The starting design was a 67-residue minibinder, two helices joined by a loop, lying against ureidoglycolate hydrolase from a Gammaproteobacteria bacterium. Nothing was assayed, and all structures and effects on binding are a model's predictions.

Target: MGRHEGLLGEGVSLSPRVSRILELPLLAATPENIAPFGELVGVDRGRPTSHTRFYDDAVELVEKPRFISDADTCLSVARVRPRALEVIWMERHFKHTQAFLPLNGQPYAVVVAPPGATELPDLCAVKAFSFDGNCGFLMHLGTWHEFPFALAQPLDLVVILRNETNRNLDAIADGEAVGEDLQKRHIGKRFDVTMRITRQSAGGTIG

Starting design: SESEERRERNLAYYARQEAQLRAMEAFLDARLASGGSDRSSLLDLKRQVQQDLAQVAEKKRRVLGRR

The predicted pose of the binder on its target:
């Protein structure tokens, strides 16, 4: 690509295009509506339970979430501060079922699209879900997502993920990635869209 | 009855688990079909998914049989 814009400066004006806004209603996550994208992690989240006789009835075990990985696992901890509820990047992982676990009871949102064979998410299937701060979220292999959004105060979050993926994210040279585990895509440029989460009033949406 | 409602909820849960695991297996099969140098890694992940499917099937049978 040559540097010819300066040579053609007269008579040509290129205004930035205004990206189309795709509004995403914020839906409270349930065991049923999250199922195409992942699983809720928590107590009283639709999983069968059992008691272990080792501790009498003091310990109630919830059916285990399906964390799957082909390699070493690490725990990352992040503080997520509130930011604009807009999505222009999405990523997915082919080789682990990444999990988000809140530490400090703060509500959060995740924008997701289902796994698929193509190199980009299906924008018609993108959803935004809210989670209370006592509920984690574990994504299926291939679920497209953006990093969680804090919905109130800063969110303290554990991310359980493939150890090598952290290193791959550090090595991204141009912002997009295509690797064996990580695929990260600039949705805003590729679709000429900004996705925006539409919040509802605090008293009516999150139960 | 409460016991019947719990049984139905558990069966619905296991049906969702089976559907999710089969979808994950299909996703891995599509990745395997595209070729590449990561075949052994994808086969290992597929084995883990298949093991989970077997466990879900056994738990589902237990709920149906009440054994």

The binder's first helix supplied most of the interface, running from target Pro48 past His140 to a largely nonpolar patch around Phe94, Pro115 and Leu141. Its loop and second helix met charged target residues, including Asp70, Lys95 and Glu180. Each trial altered the running best binder, and only improvements were carried forward.

Trial 1 made Gln20→Met and Met24→Gln. Gln20 had hydrogen-bonded to target His140 and the Ala35 and Gly38 backbones, while Met24 lay against target His140 and Leu141. Once both substitutions were made, the binder was predicted to grip more tightly, and it became the running best. Met20 nestled against target Ala35, Glu39 and His140, and Gln24 kept its predecessor's packing while hydrogen-bonding to the target's Leu141 backbone. Either the broader packing or the new bond could have helped.

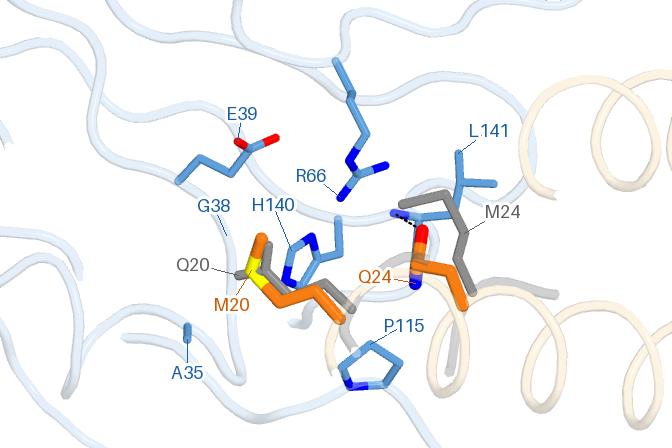
Gln20→Met and Met24→Gln near target Ala35, His140 and Leu141, with old side chains gray, new ones orange and target residues blue. Each close-up shows one of several predicted models, with close polar atoms joined by dashes; a bond that most other predictions lack is treated as absent in the text.

Trial 2 paired Tyr13→Ala with Leu28→Tyr. Tyr13 had hydrogen-bonded to target Arg47 and covered Pro48 and Glu63; Leu28 touched target Leu141. The predicted effect was to weaken binding. Ala13 reached only target Pro48, a loss that probably outweighed Tyr28's new hydrogen bond to target Arg66.

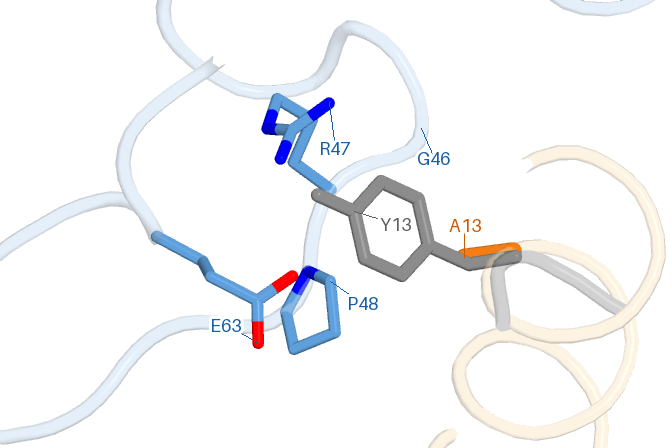
Tyr13→Ala beside target Arg47, Pro48 and Glu63.

Trial 3 combined Leu21→Phe, Phe27→Glu, Arg31→Lys and Leu45→Phe. On the target, the old residues had touched Arg66, the nonpolar patch, Phe94, and Asp70 with Lys95, respectively. The set severely compromised predicted affinity, and no reliable bound arrangement emerged. Placing a carboxylate against the nonpolar patch was a plausible cause, though it was not tested alone.

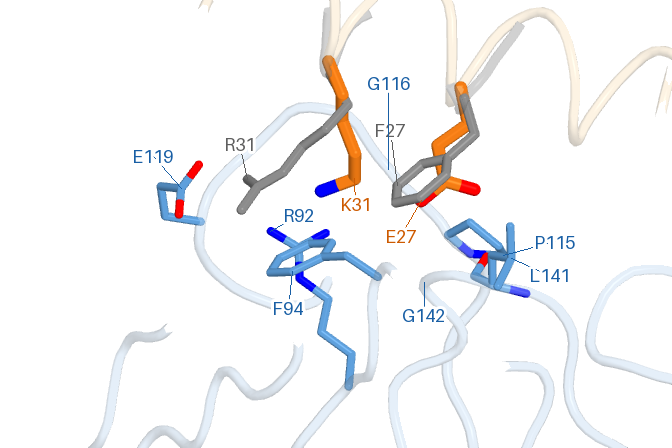
Phe27→Glu and Arg31→Lys, overlaid on the earlier pose, near target Phe94, Pro115 and Leu141.

Trial 4 made Tyr13→Leu, beside target Arg47, and Leu45→Ile, beside target Asp70 and Lys95. In the model, these rendered the binder less potent at binding. Leu13 retained only target Pro48, while Ile45 traded target Asp70 for Ile68. Like alanine, leucine apparently could not replace tyrosine's broad ring and hydrogen bond.

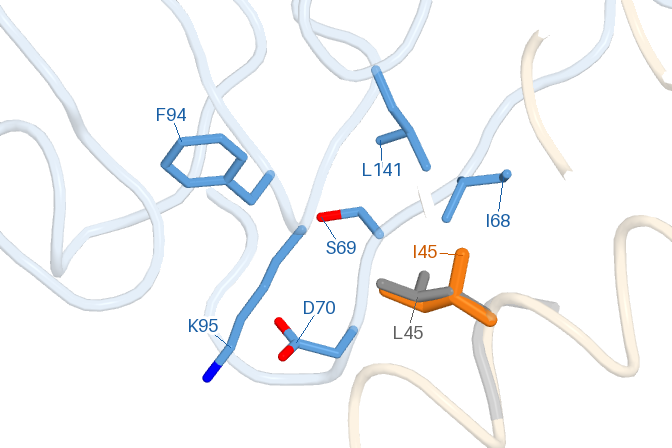
Leu45→Ile among target Ile68, Asp70 and Lys95.

Trial 5 introduced Tyr13→Val, Arg16→Lys, Arg31→Tyr and Asp38→Glu. Tyr13 and Arg31 had touched target Arg47 and Phe94, while Arg16 and Asp38 formed salt bridges with target Glu32 and Lys95. The variant's computed binding fell far below the running best. It could not be placed with confidence, leaving the cause uncertain, although losing Tyr13 was again suspect.

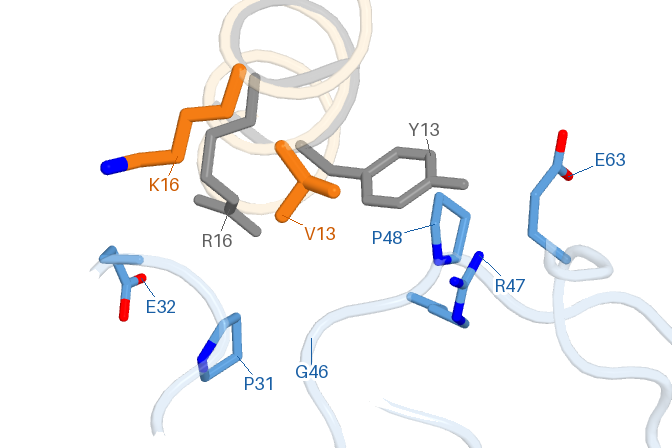
Tyr13→Val and Arg16→Lys, overlaid on the earlier pose, near target Glu32, Arg47 and Pro48.

Trial 6 made Gln17→Asp and Leu42→Tyr. Gln17 had only grazed target Glu39 and Arg66, as Leu42 had target Phe94. With both in place, the expected grip was about as tight as before. Asp17 formed a salt bridge with target Arg66, and Tyr42 leaned on target Phe94 and Lys95. Repulsion between the aspartate and nearby target Glu39 may have cancelled these gains.

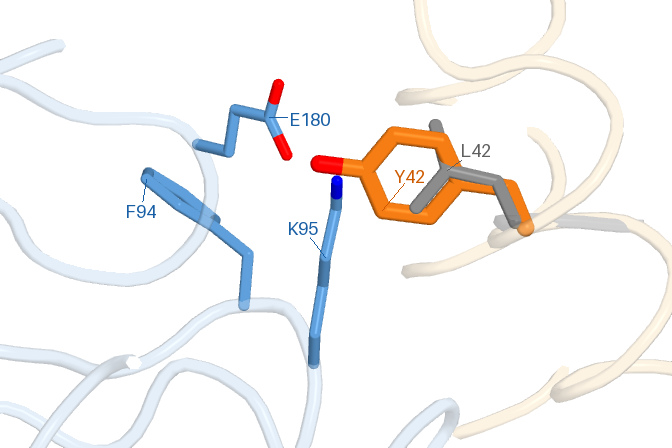
Leu42→Tyr near target Phe94, Lys95 and Glu180.

Trial 7 combined Arg16→Glu, Leu21→Ile, Leu28→Glu and Arg31→Leu, at positions that had touched target Glu32, Arg66, Leu141 and Phe94, respectively. Their effect was to weaken modelled binding. Ile21 and Leu31 maintained packing, but both glutamates scarcely reached the target, and binder Gln24 lost its backbone hydrogen bond. Reversing the charge at position 16 removed the salt bridge to target Glu32, which probably contributed.

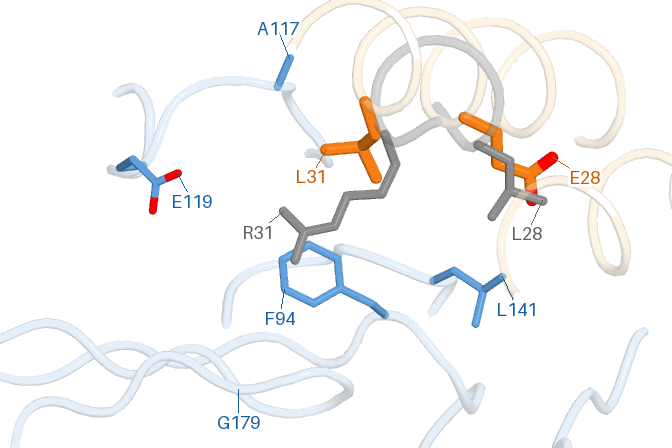
Arg31→Leu and Leu28→Glu near target Phe94, Ala117 and Leu141.

Trial 8 made Leu28→Pro, Ser41→Ala, Leu45→Arg and Gln48→His. Leu28 had met target Leu141, Gln48 target Ile68, and the other two target Asp70 and Lys95. The substitutions sharply reduced predicted affinity and left no trustworthy pose. Proline may have disrupted the first helix, and arginine may have repelled target Lys95.

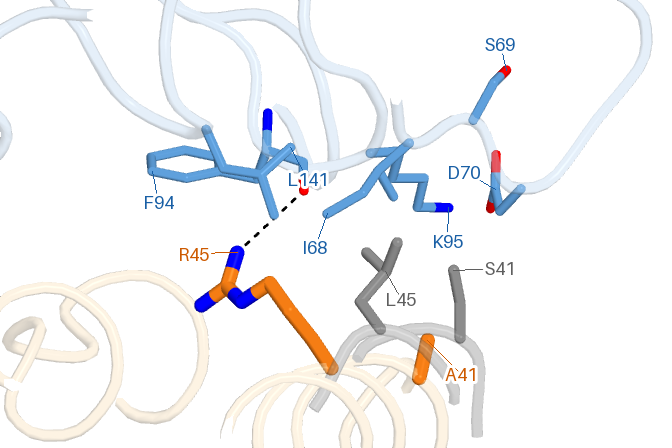
Leu45→Arg and Ser41→Ala near target Asp70 and Lys95.

Trial 9 introduced Tyr14→Arg, Gln24→Asn, Asp38→Ala and Ser41→Leu, replacing partners of target Pro48, Leu141, Lys95 and Asp70, respectively. These left the binder far less potent in predicted binding. Arg14 gained a salt bridge to target Glu63, but Asn24 hydrogen-bonded to target Arg66 instead of the Leu141 backbone. The shorter amide probably could not reach that backbone.

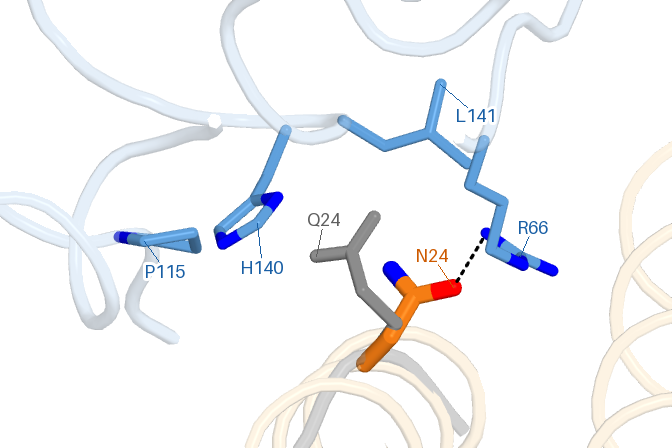
Gln24→Asn near target Arg66, His140 and Leu141.

Trial 10 made Gln17→Gly and Gln48→Ala. Gln17 had brushed target Glu39 and Arg66, and Gln48 rested on target Ile68. The variant's modelled binding paralleled the running best. Gly17 hardly met the target and Ala48 kept no steady contact, suggesting that neither glutamine had contributed much.

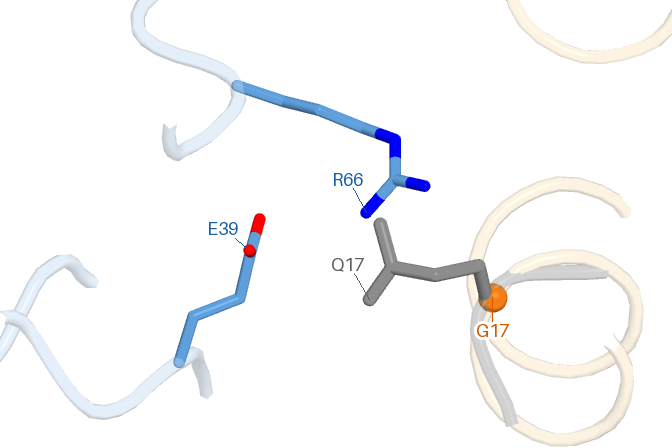
Gln17→Gly beside target Glu39 and Arg66.

Trial 11 combined Tyr13→Lys, Leu21→Glu, Arg31→Ile and Ser41→Ile, where the old residues had contacted target Arg47, Arg66, Phe94 and Asp70, respectively. Once these were made, the binder was predicted to grip far more loosely. Its position was too uncertain to read contacts from, but replacing tyrosine with a positive charge beside target Arg47 was a likely liability.

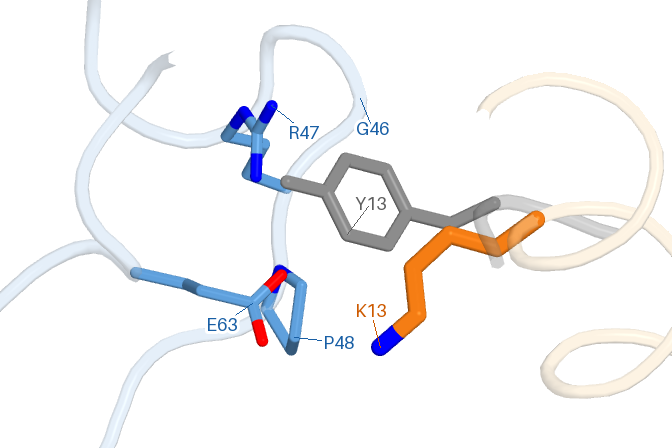
Tyr13→Lys near target Arg47, Pro48 and Glu63.

Trial 12 paired Tyr14→Ser with Gln24→Asn. Tyr14 had lain on target Pro48, and Gln24 had engaged target His140 and Leu141. The computed effect was to weaken binding greatly. Ser14 had no lasting contact, and Asn24 only skimmed the target, without the backbone bond. This echoed trial 9, but both trials changed both positions, so their shares of the loss remained unresolved.

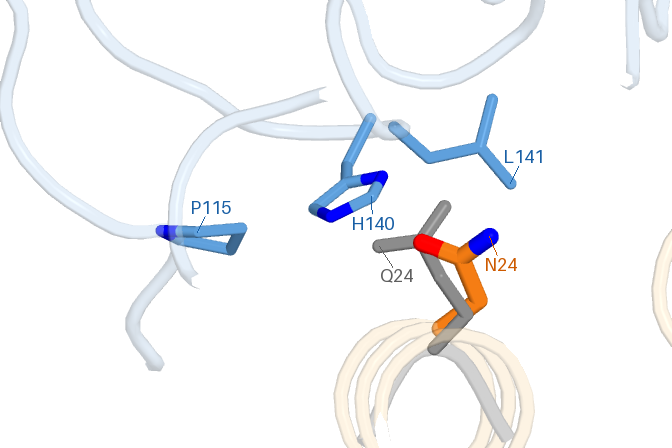
Gln24→Asn beside target Pro115, His140 and Leu141.

Trial 13 made Phe27→Tyr and Ser37→Phe. Phe27 had occupied the nonpolar patch, and Ser37 had hydrogen-bonded to target Glu180. The pair compromised predicted affinity. Tyr27 lost touch with target Phe94, while Phe37 exchanged the hydrogen bond for packing along target Val178 to Glu180. Either the added hydroxyl in nonpolar surroundings or the lost bond could have been responsible.

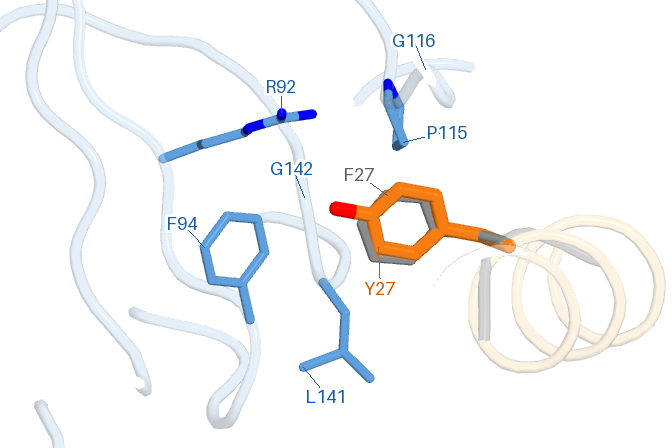
Phe27→Tyr among target Phe94, Pro115 and Leu141.

Trial 14 introduced Leu21→Asn, Arg31→Ala, Gly36→Ala and Asp38→Ser. Leu21 had touched target Arg66, Arg31 lay on target Phe94 near Arg92, Gly36 had no steady partner, and Asp38 paired with target Lys95. The substitutions rendered the binder more potent in predicted binding, and it became the running best. Asn21 hydrogen-bonded to target Arg66, both alanines and Ser37 settled against target Phe94, and Ala30 reached target Ala117, although Ser38 formed no salt bridge. Relief of repulsion from target Arg92 and a closer fit around Phe94 plausibly helped, but no substitution was isolated.

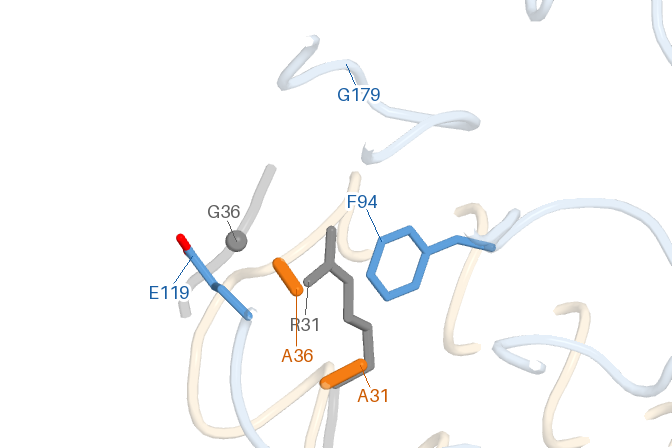
Arg31→Ala and Gly36→Ala around target Phe94.

Trial 15 made Arg16→Val, Asn21→Gln, Ser41→Tyr and Leu45→Phe, replacing contacts with target Glu32, Arg66, Lys95 and Leu141, respectively. The variant's computed binding underperformed the running best. Gln21 kept the hydrogen bond and both aromatic rings added contacts, but Val16 lost the salt bridge to target Glu32. As in trial 7, that loss may have mattered.

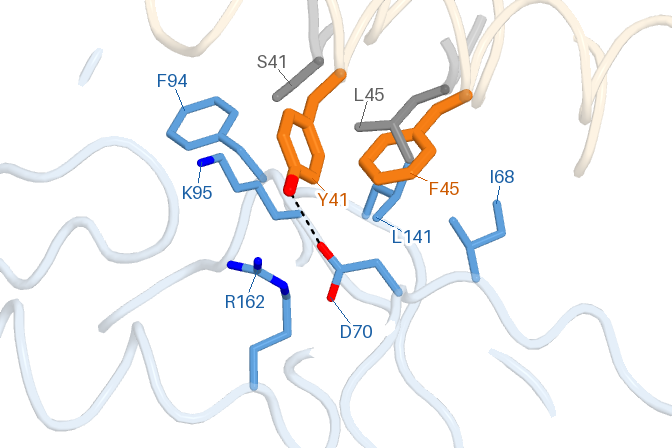
Leu45→Phe and Ser41→Tyr near target Ile68, Asp70 and Lys95.

Trial 16 made Arg22→Gln and Asp44→Lys, neither old residue having steadily touched the target. With both made, the binder was expected to grip about as tightly as the running best. Gln22 stayed out of contact, while Lys44 hydrogen-bonded to the backbone of target Asp70. The contacts did not explain why this brought no gain.

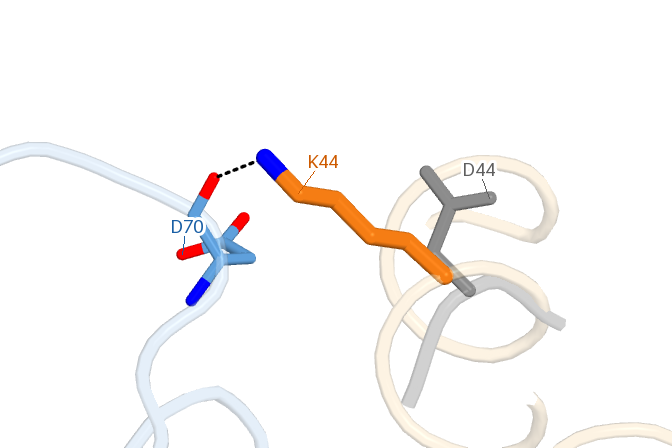
Asp44→Lys beside target Asp70.

Trial 17 combined Asn10→Asp, Met20→Gln, Phe27→Tyr and Ala30→Gln. On the target, these positions had touched Pro48, the surface by Ala35, the nonpolar patch and Ala117, respectively. The set severely compromised modelled affinity. Gln20 hydrogen-bonded to target Arg66 but lost packing against Ala35 and Glu39, and binder Tyr27, Ala31 and Ala36 all lacked contact with target Phe94. Poorer packing at both sites was the likely cause.

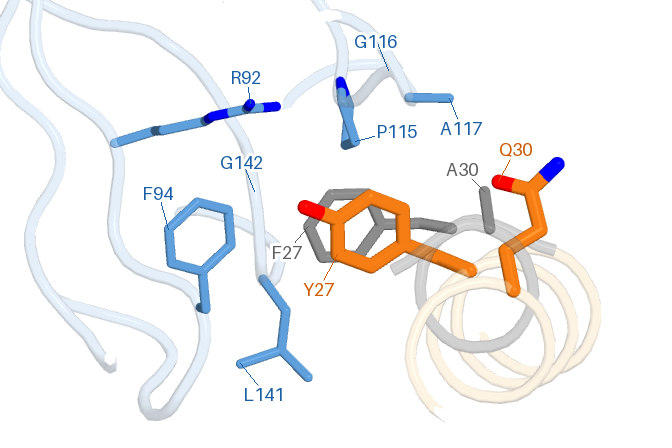
Phe27→Tyr and Ala30→Gln near target Phe94, Pro115 and Ala117.

The overall best was the design from trial 14, predicted to bind far better than the start, with a confidently modelled interface. It carried Gln20→Met, Leu21→Asn, Met24→Gln, Arg31→Ala, Gly36→Ala and Asp38→Ser.

Final design: SESEERRERNLAYYARQEAMNRAQEAFLDAALASGASSRSSLLDLKRQVQQDLAQVAEKKRRVLGRR

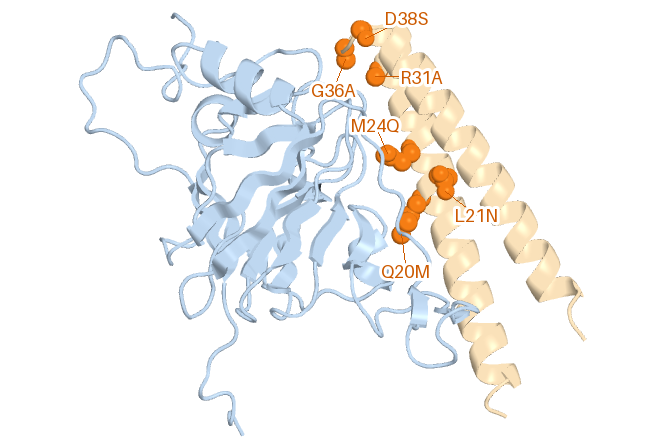
The final complex, with the target pale blue, the binder pale orange and side chains that differ from the start as orange spheres.

The predictions favored an interface carried by the binder's first helix, though every trial changed several residues, so individual preferences remain inferences. At one end they favored Tyr13 and Tyr14 over target Pro48, with Arg16 paired to target Glu32. In the middle they favored Met20 against target His140, Asn21 bonding to target Arg66, and Gln24, an amide long enough to reach the target's Leu141 backbone. The nonpolar patch suited binder Phe27 and Leu28, with small residues at 30, 31, 36 and 37 fitting around target Ala117 and Phe94. Binder positions 17, 22, 42, 44 and 48 tolerated the substitutions tried. The predictions argued against smaller side chains at 13 and 14, losing Arg16, shortening Gln24, adding polarity at 27, or putting proline in the helix. Extra contacts along the second helix brought no evident gain and did not make up for losses on the first.